Minibinder mutations against Acrocarpospora macrocephala FMN reductase

The target was FMN reductase from Acrocarpospora macrocephala, or possibly one domain of it.

Target sequence: MRVVTVVGNPKPLSRTFRAAEAVVAALVGRPPDEAVDIIGLGADLMDWTSSTVAQKVDLLASADLAVIASPTYKGSYTGLLKIFLDRIAAGRLAGVTAIPVMLAADPRHALAGEVHLKPVLSELGASCPTSAVFLHEDRFDDPAALDAWLPAARRQLRSLLPAEAPR

The binder was a 70-residue minibinder with three helices.

Starting binder sequence: MTADEVYERADNSETLGEYYLRLAQGLFELAEEYRRRGLAGSPDYKEARFLARVALRLAVENLREEARAQ

The site on the target spanned A104 to V115, S131 to R139, and a helical face from D147 to R155. All structures and outcomes here were computed, and none was measured. Each mutant was made from the parent, the best design up to that point, and compared with it.

1. Y7Q+E14K+R68Y. Binder Y7, in helix 1, lay against target P107, R108 and A110; loop residue E14 had no lasting contact; and R68, in helix 3, sat against the like-charged target R155. The mutant was predicted to bind far less avidly than the parent. Q7 kept only P107, K14 grazed target D147 and A148, and Y68 made no stable contact. The binder shifted, losing its salt bridges from D4 to target R108 and from R57 to target E114. No single mutation could be blamed.

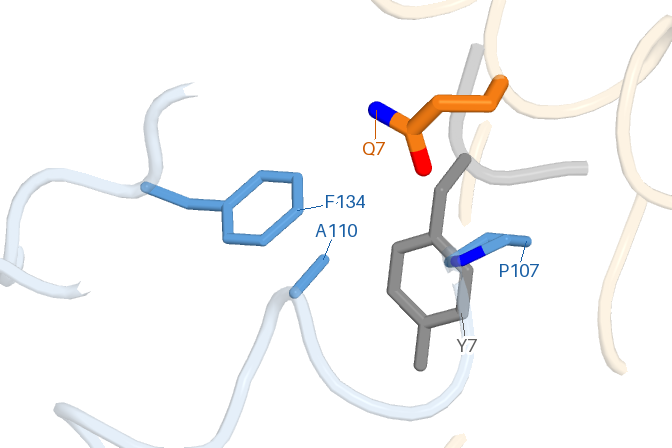
Y7Q near target P107, A110 and F134, with the old binder overlaid on the new pose (old side chain gray, new one orange, target residues blue). Dashes in these pictures mark polar contacts in a single prediction; the description keeps to bonds found in a majority of the models.

2. E65D. Binder E65, in helix 3, touched target A152 and Q156 and formed a salt bridge with R155. The predicted hold on the target was tighter. D65 kept only the salt bridge, while binder A69 settled against target R155 and binder Y20 against target S131. The shorter acid may have let the helix sit closer without giving up the charge pair. This mutant became the parent.

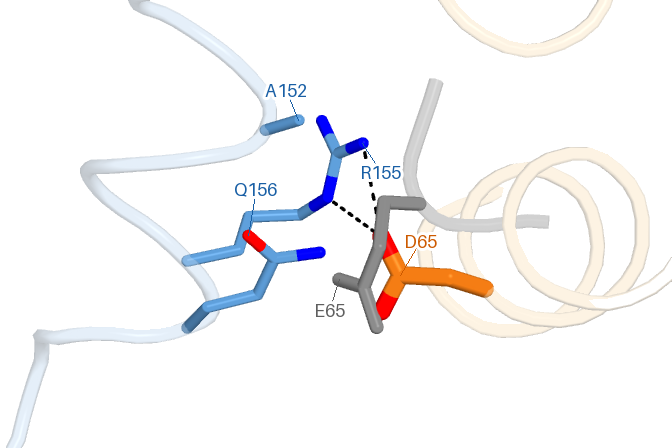
E65D with target A152, R155 and Q156.

3. L58D. Binder L58, in helix 3, rested against target E114. Modelled binding was severely impaired, and the binder could not be placed reliably. Aspartate probably removed useful nonpolar surface while setting one negative charge beside another.

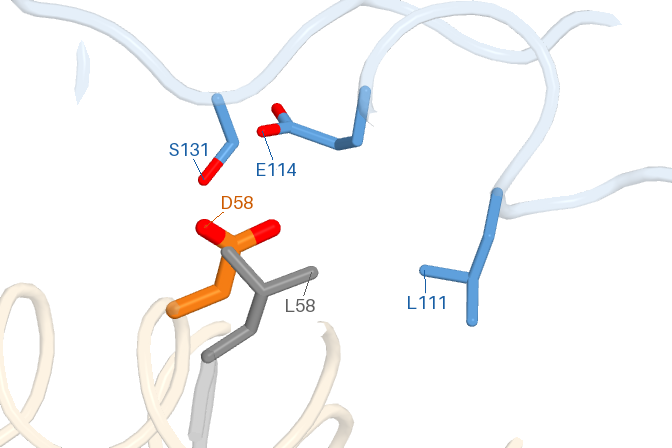
L58D with target L111, E114 and S131.

4. A3I+Y19Q+Q25R. Binder A3, in helix 1, grazed target R108. In helix 2, Y19 grazed target A110 and Q25 had no regular partner. The mutant was expected to bind much less avidly than the parent. I3 still only brushed R108, neither Q19 nor R25 engaged the target, and binder L16 lost target A148. These small changes did not explain so large a drop.

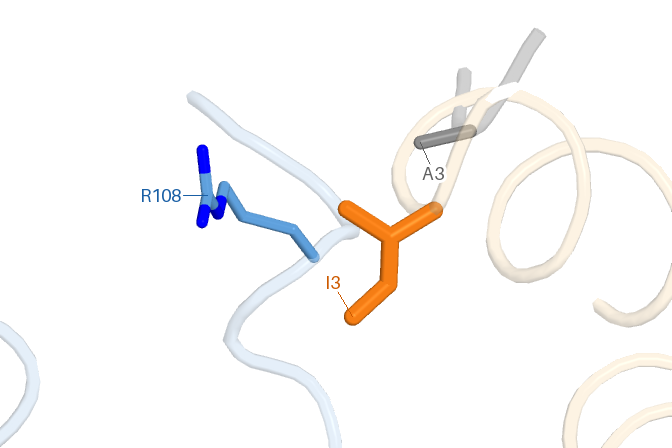
A3I with target R108.

5. F50Y+V54T+D65Y. In binder helix 3, F50 touched target V115, V54 touched L111 and V115, and D65 paired with R155. The computed hold was far looser, with no dependable binding position. Adding hydroxyl groups beside a hydrophobic patch and removing a salt bridge could both have contributed.

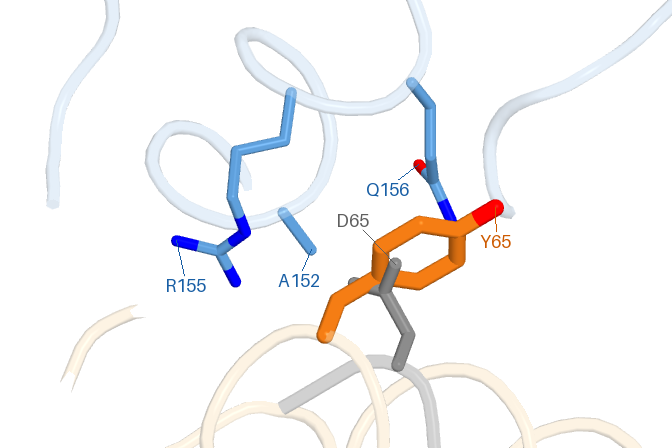
D65Y with target A152, R155 and Q156.

6. Y7L+Y19Q+L27F. Binder Y7 covered target P107, R108 and A110, Y19 brushed target A110, and L27, in helix 2, had no lasting contact. Predicted binding was improved. L7 retained P107, Q19 met target A148, and F27 lay against target R108 and L111. Binder Y20 also gained a hydrogen bond to target S131. The phenyl ring plausibly reached nonpolar surface that leucine had missed, though no mutation was isolated. All three were carried forward.

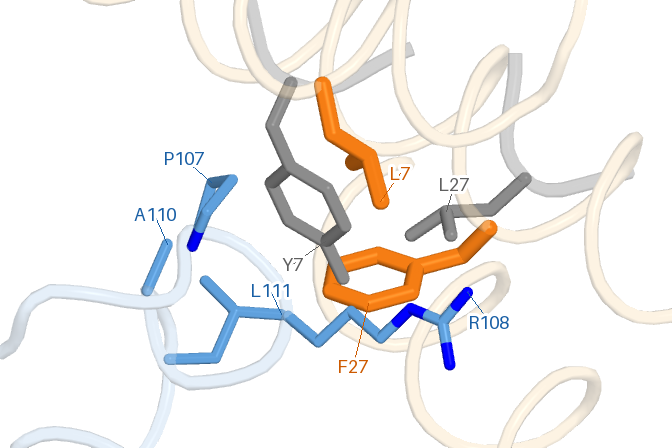
Y7L and L27F with target P107, R108, A110 and L111.

7. Q19W. Binder Q19 rested on target A148. The mutant was predicted to bind much less avidly than the parent. W19 and binder L7 both met target F134, and binder D11 paired with target R139, but the salt bridge from binder D4 to target R108 and the hydrogen bond from binder Y20 to target S131 were lost. The bulky ring may have reseated the binder at the expense of better contacts.

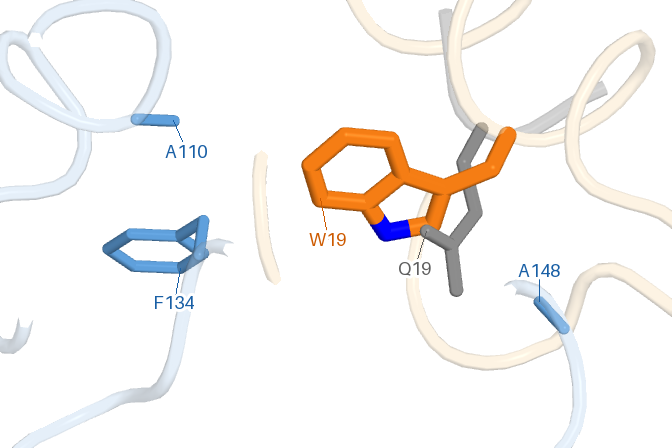
Q19W with target A110, F134 and A148.

8. Q19R. The same binder glutamine, next to target A148, was replaced by a longer, charged residue. The modelled hold was far looser. R19 only skimmed target F134, binder D4 again lost target R108, and binder F27 lost target L111. As with tryptophan, L7 gained F134 and D11 gained R139, suggesting that both larger side chains displaced helix 1 similarly.

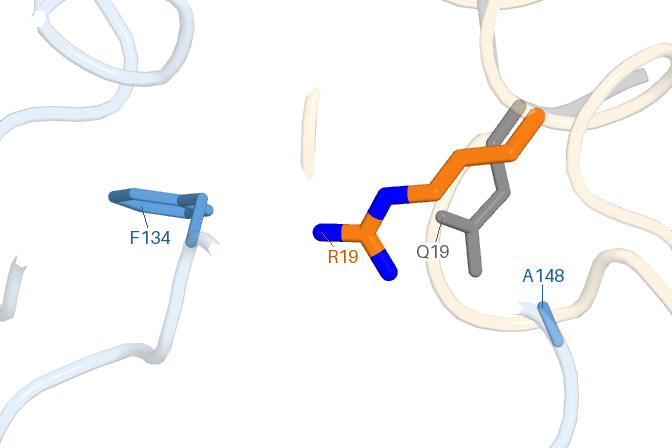
Q19R with target F134 and A148.

9. D11W. Binder D11, in helix 1, had no consistent contact with the target. Computed binding was improved. W11 lay across target A104, P107, F134, L135 and H136. Binder E8 gained a salt bridge to target R139, and binder L16 gained side-chain contact and a backbone hydrogen bond with target A148. The broad indole ring probably buried a largely nonpolar patch that aspartate had left unused. This mutant became the parent.

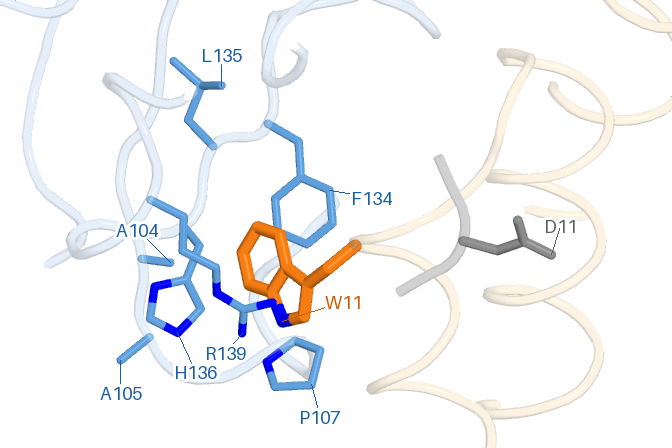
D11W with target A104, P107, F134, L135, H136 and R139, the old binder overlaid on the new pose.

10. A55L. Binder A55, in helix 3, lightly touched target L111. The mutant was expected to bind far less avidly than the parent, and no trustworthy complex emerged. Although leucine suited L111 chemically, there was probably no room for it, either at the interface or between the binder's helices.

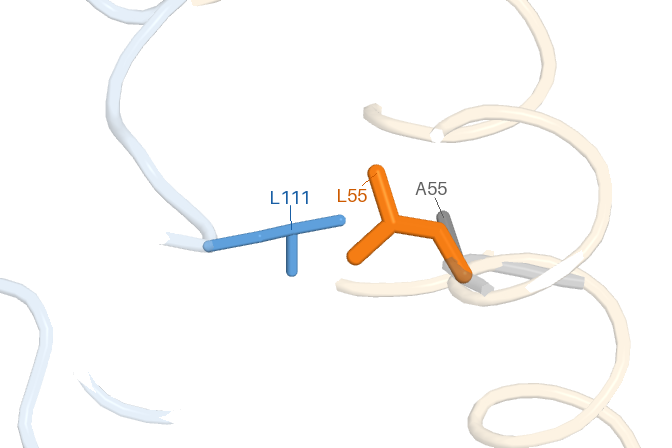
A55L with target L111, the mutant overlaid on the parent's pose.

11. T15V. Binder T15, in the loop before helix 2, grazed target A148. The predicted hold was much looser, and the binder's placement became uncertain. That faint contact did not account for the result. Valine is about the same size but lacks the hydroxyl, which may have capped the start of helix 2.

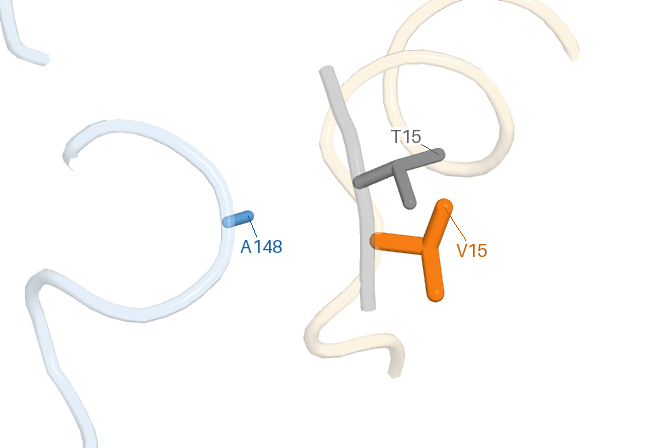
T15V with target A148, the mutant overlaid on the parent's pose.

12. E14V. Binder E14, in the same loop, brushed target D147 and A148. Modelled binding was roughly preserved, and the parent was retained. V14 brushed the same residues, and binder L7 picked up target R108. The side chain seemed too peripheral for the loss of its charge to matter.

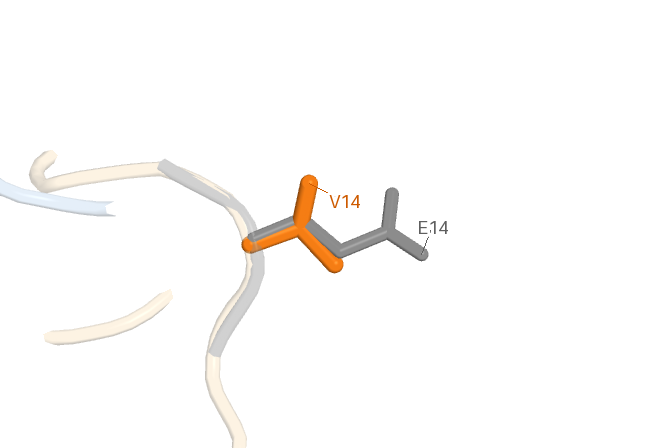
E14V, with no target residue near enough to be drawn.

13. F50R. Binder F50 lay against target V115. The mutant was predicted to bind about as avidly as the parent, which was kept. R50 made only glancing contact with V115, so the ring had apparently contributed little, perhaps because it sat at the edge of the interface.

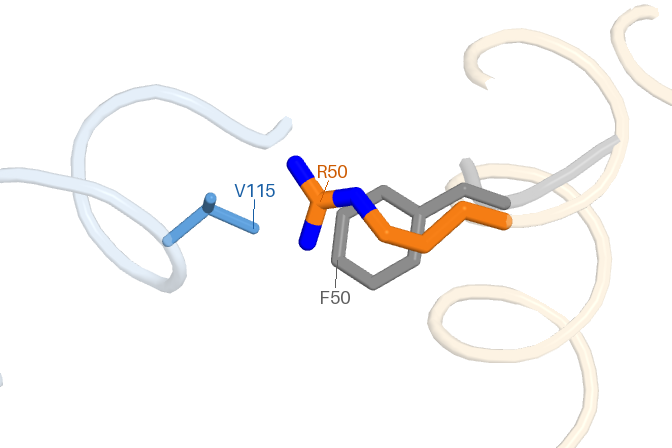
F50R with target V115.

14. A55M. Binder A55, just touching target L111, was exchanged for a flexible, unbranched residue. The computed hold was far looser, without a reliable bound arrangement. Methionine fared like leucine, which pointed to size rather than branching as the problem.

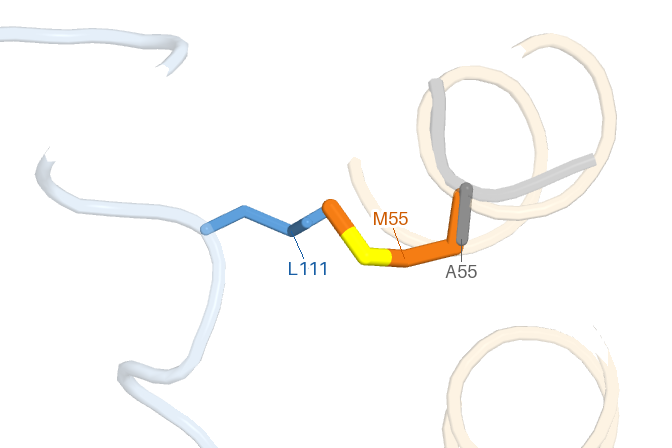
A55M with target L111, the mutant overlaid on the parent's pose.

15. L7P+L51I+L58K. Binder L7 touched target P107, while in helix 3 L51 touched target L111 and L58 touched target E114. Predicted binding was greatly impaired. K58 formed a salt bridge with E114 and a hydrogen bond to target S131, but came near the like-charged target K118. I51 only skimmed target R108 and L111, and P7 lost contact. Binder D4 lost R108, and binder W11 lost target A104 and P107. Proline may have distorted helix 1, although the effects could not be separated.

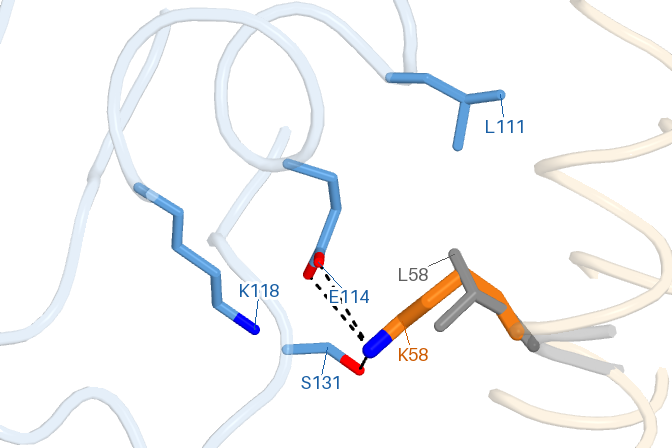
L58K with target L111, E114, K118 and S131.

16. L7Y. Binder L7, against target P107, was returned to its original tyrosine. The mutant was expected to bind far less avidly than the parent. Y7 touched target P107, F134 and H136 and hydrogen-bonded to the H136 backbone. However, binder W11 lost target A104, D4 lost its salt bridge to target R108, and L16 lost its packing against target A148. Tyrosine probably now competed with W11 for the same surface, so its extra contacts came at a cost.

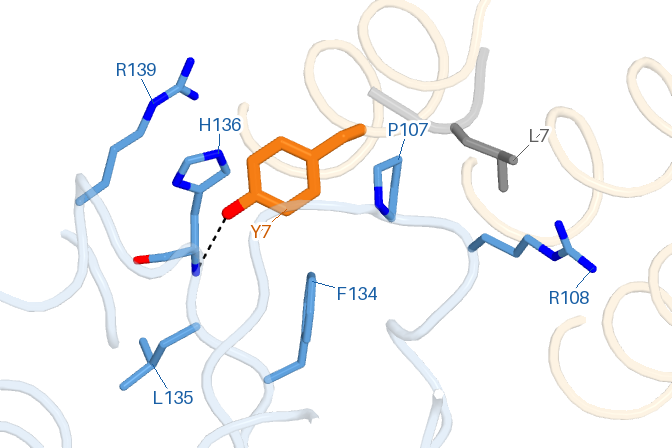
L7Y with target P107, R108, F134, L135, H136 and R139.

17. D4S+N12M+F27W. In binder helix 1, D4 paired with target R108 and N12 grazed target R139; F27 lay against target R108 and L111. The modelled hold was much looser. S4 merely brushed target P107, M12 made no lasting contact, and W27 kept the partners of F27. Binder W11 lost target A104, and binder L16 came away from target A148. Removing the salt bridge was a plausible cause, but it was not tested alone.

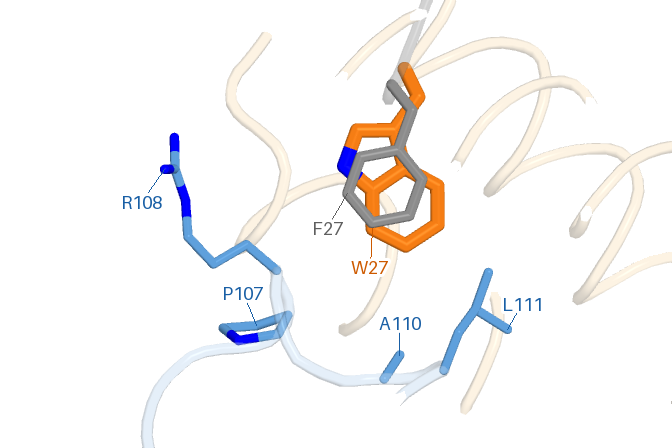
F27W with target P107, R108, A110 and L111.

18. L7Y+W11E+E14K. Binder L7 touched target P107, W11 covered target A104, P107 and F134 to H136, and E14 brushed target D147 and A148. Computed binding was severely impaired. Y7 reached P107, F134 and H136, K14 remained marginal, and E11 paired with target R139. Binder E8 lost its own salt bridge to R139, and binder D4 lost target R108. The new charge pair probably could not replace the buried indole, though L7Y had been damaging by itself.

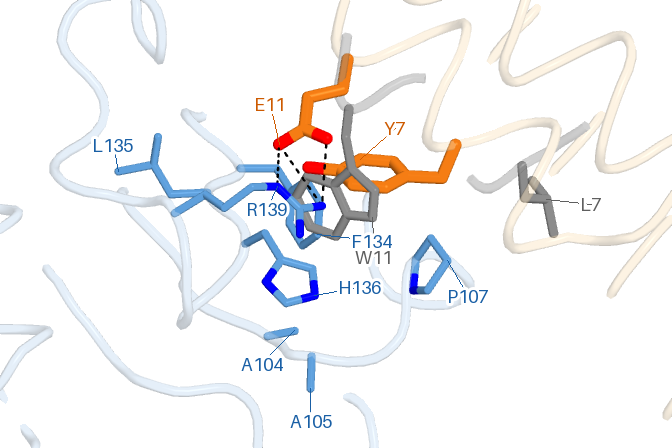
W11E and L7Y with target A104, P107, F134, L135, H136 and R139.

The best design was mutant 9, which carried Y7L+D11W+Y19Q+L27F+E65D relative to the start. It was predicted to bind far better than the starting binder, with a confidently modelled interface.

Final binder sequence: MTADEVLERAWNSETLGEQYLRLAQGFFELAEEYRRRGLAGSPDYKEARFLARVALRLAVENLRDEARAQ

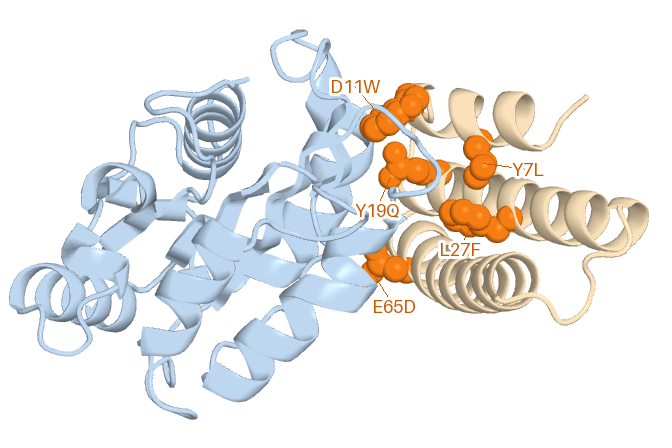
The final complex, with the target pale blue, the binder pale orange and side chains differing from the start as orange spheres.

The predictions favored nonpolar contact flanked by charge pairs. Tryptophan at binder position 11 covered the target patch around P107 and F134, with leucine preferred to tyrosine beside it at 7. Binder Y20, F27, L51 and V54 gathered around target L111, with Y20 also hydrogen-bonding to target S131, while binder L16 lay against target A148 and W149. Acids at binder positions 4, 8 and 65 met target R108, R139 and R155, and aspartate was favored over glutamate at 65.

The predictions also favored keeping alanine at binder position 55, threonine at 15, glutamine at 19 and leucine at 58, whereas 14 tolerated valine and 50 tolerated arginine. They argued against larger side chains at 55, tryptophan or arginine at 19, aspartate facing target E114, and new contacts gained by displacing existing ones.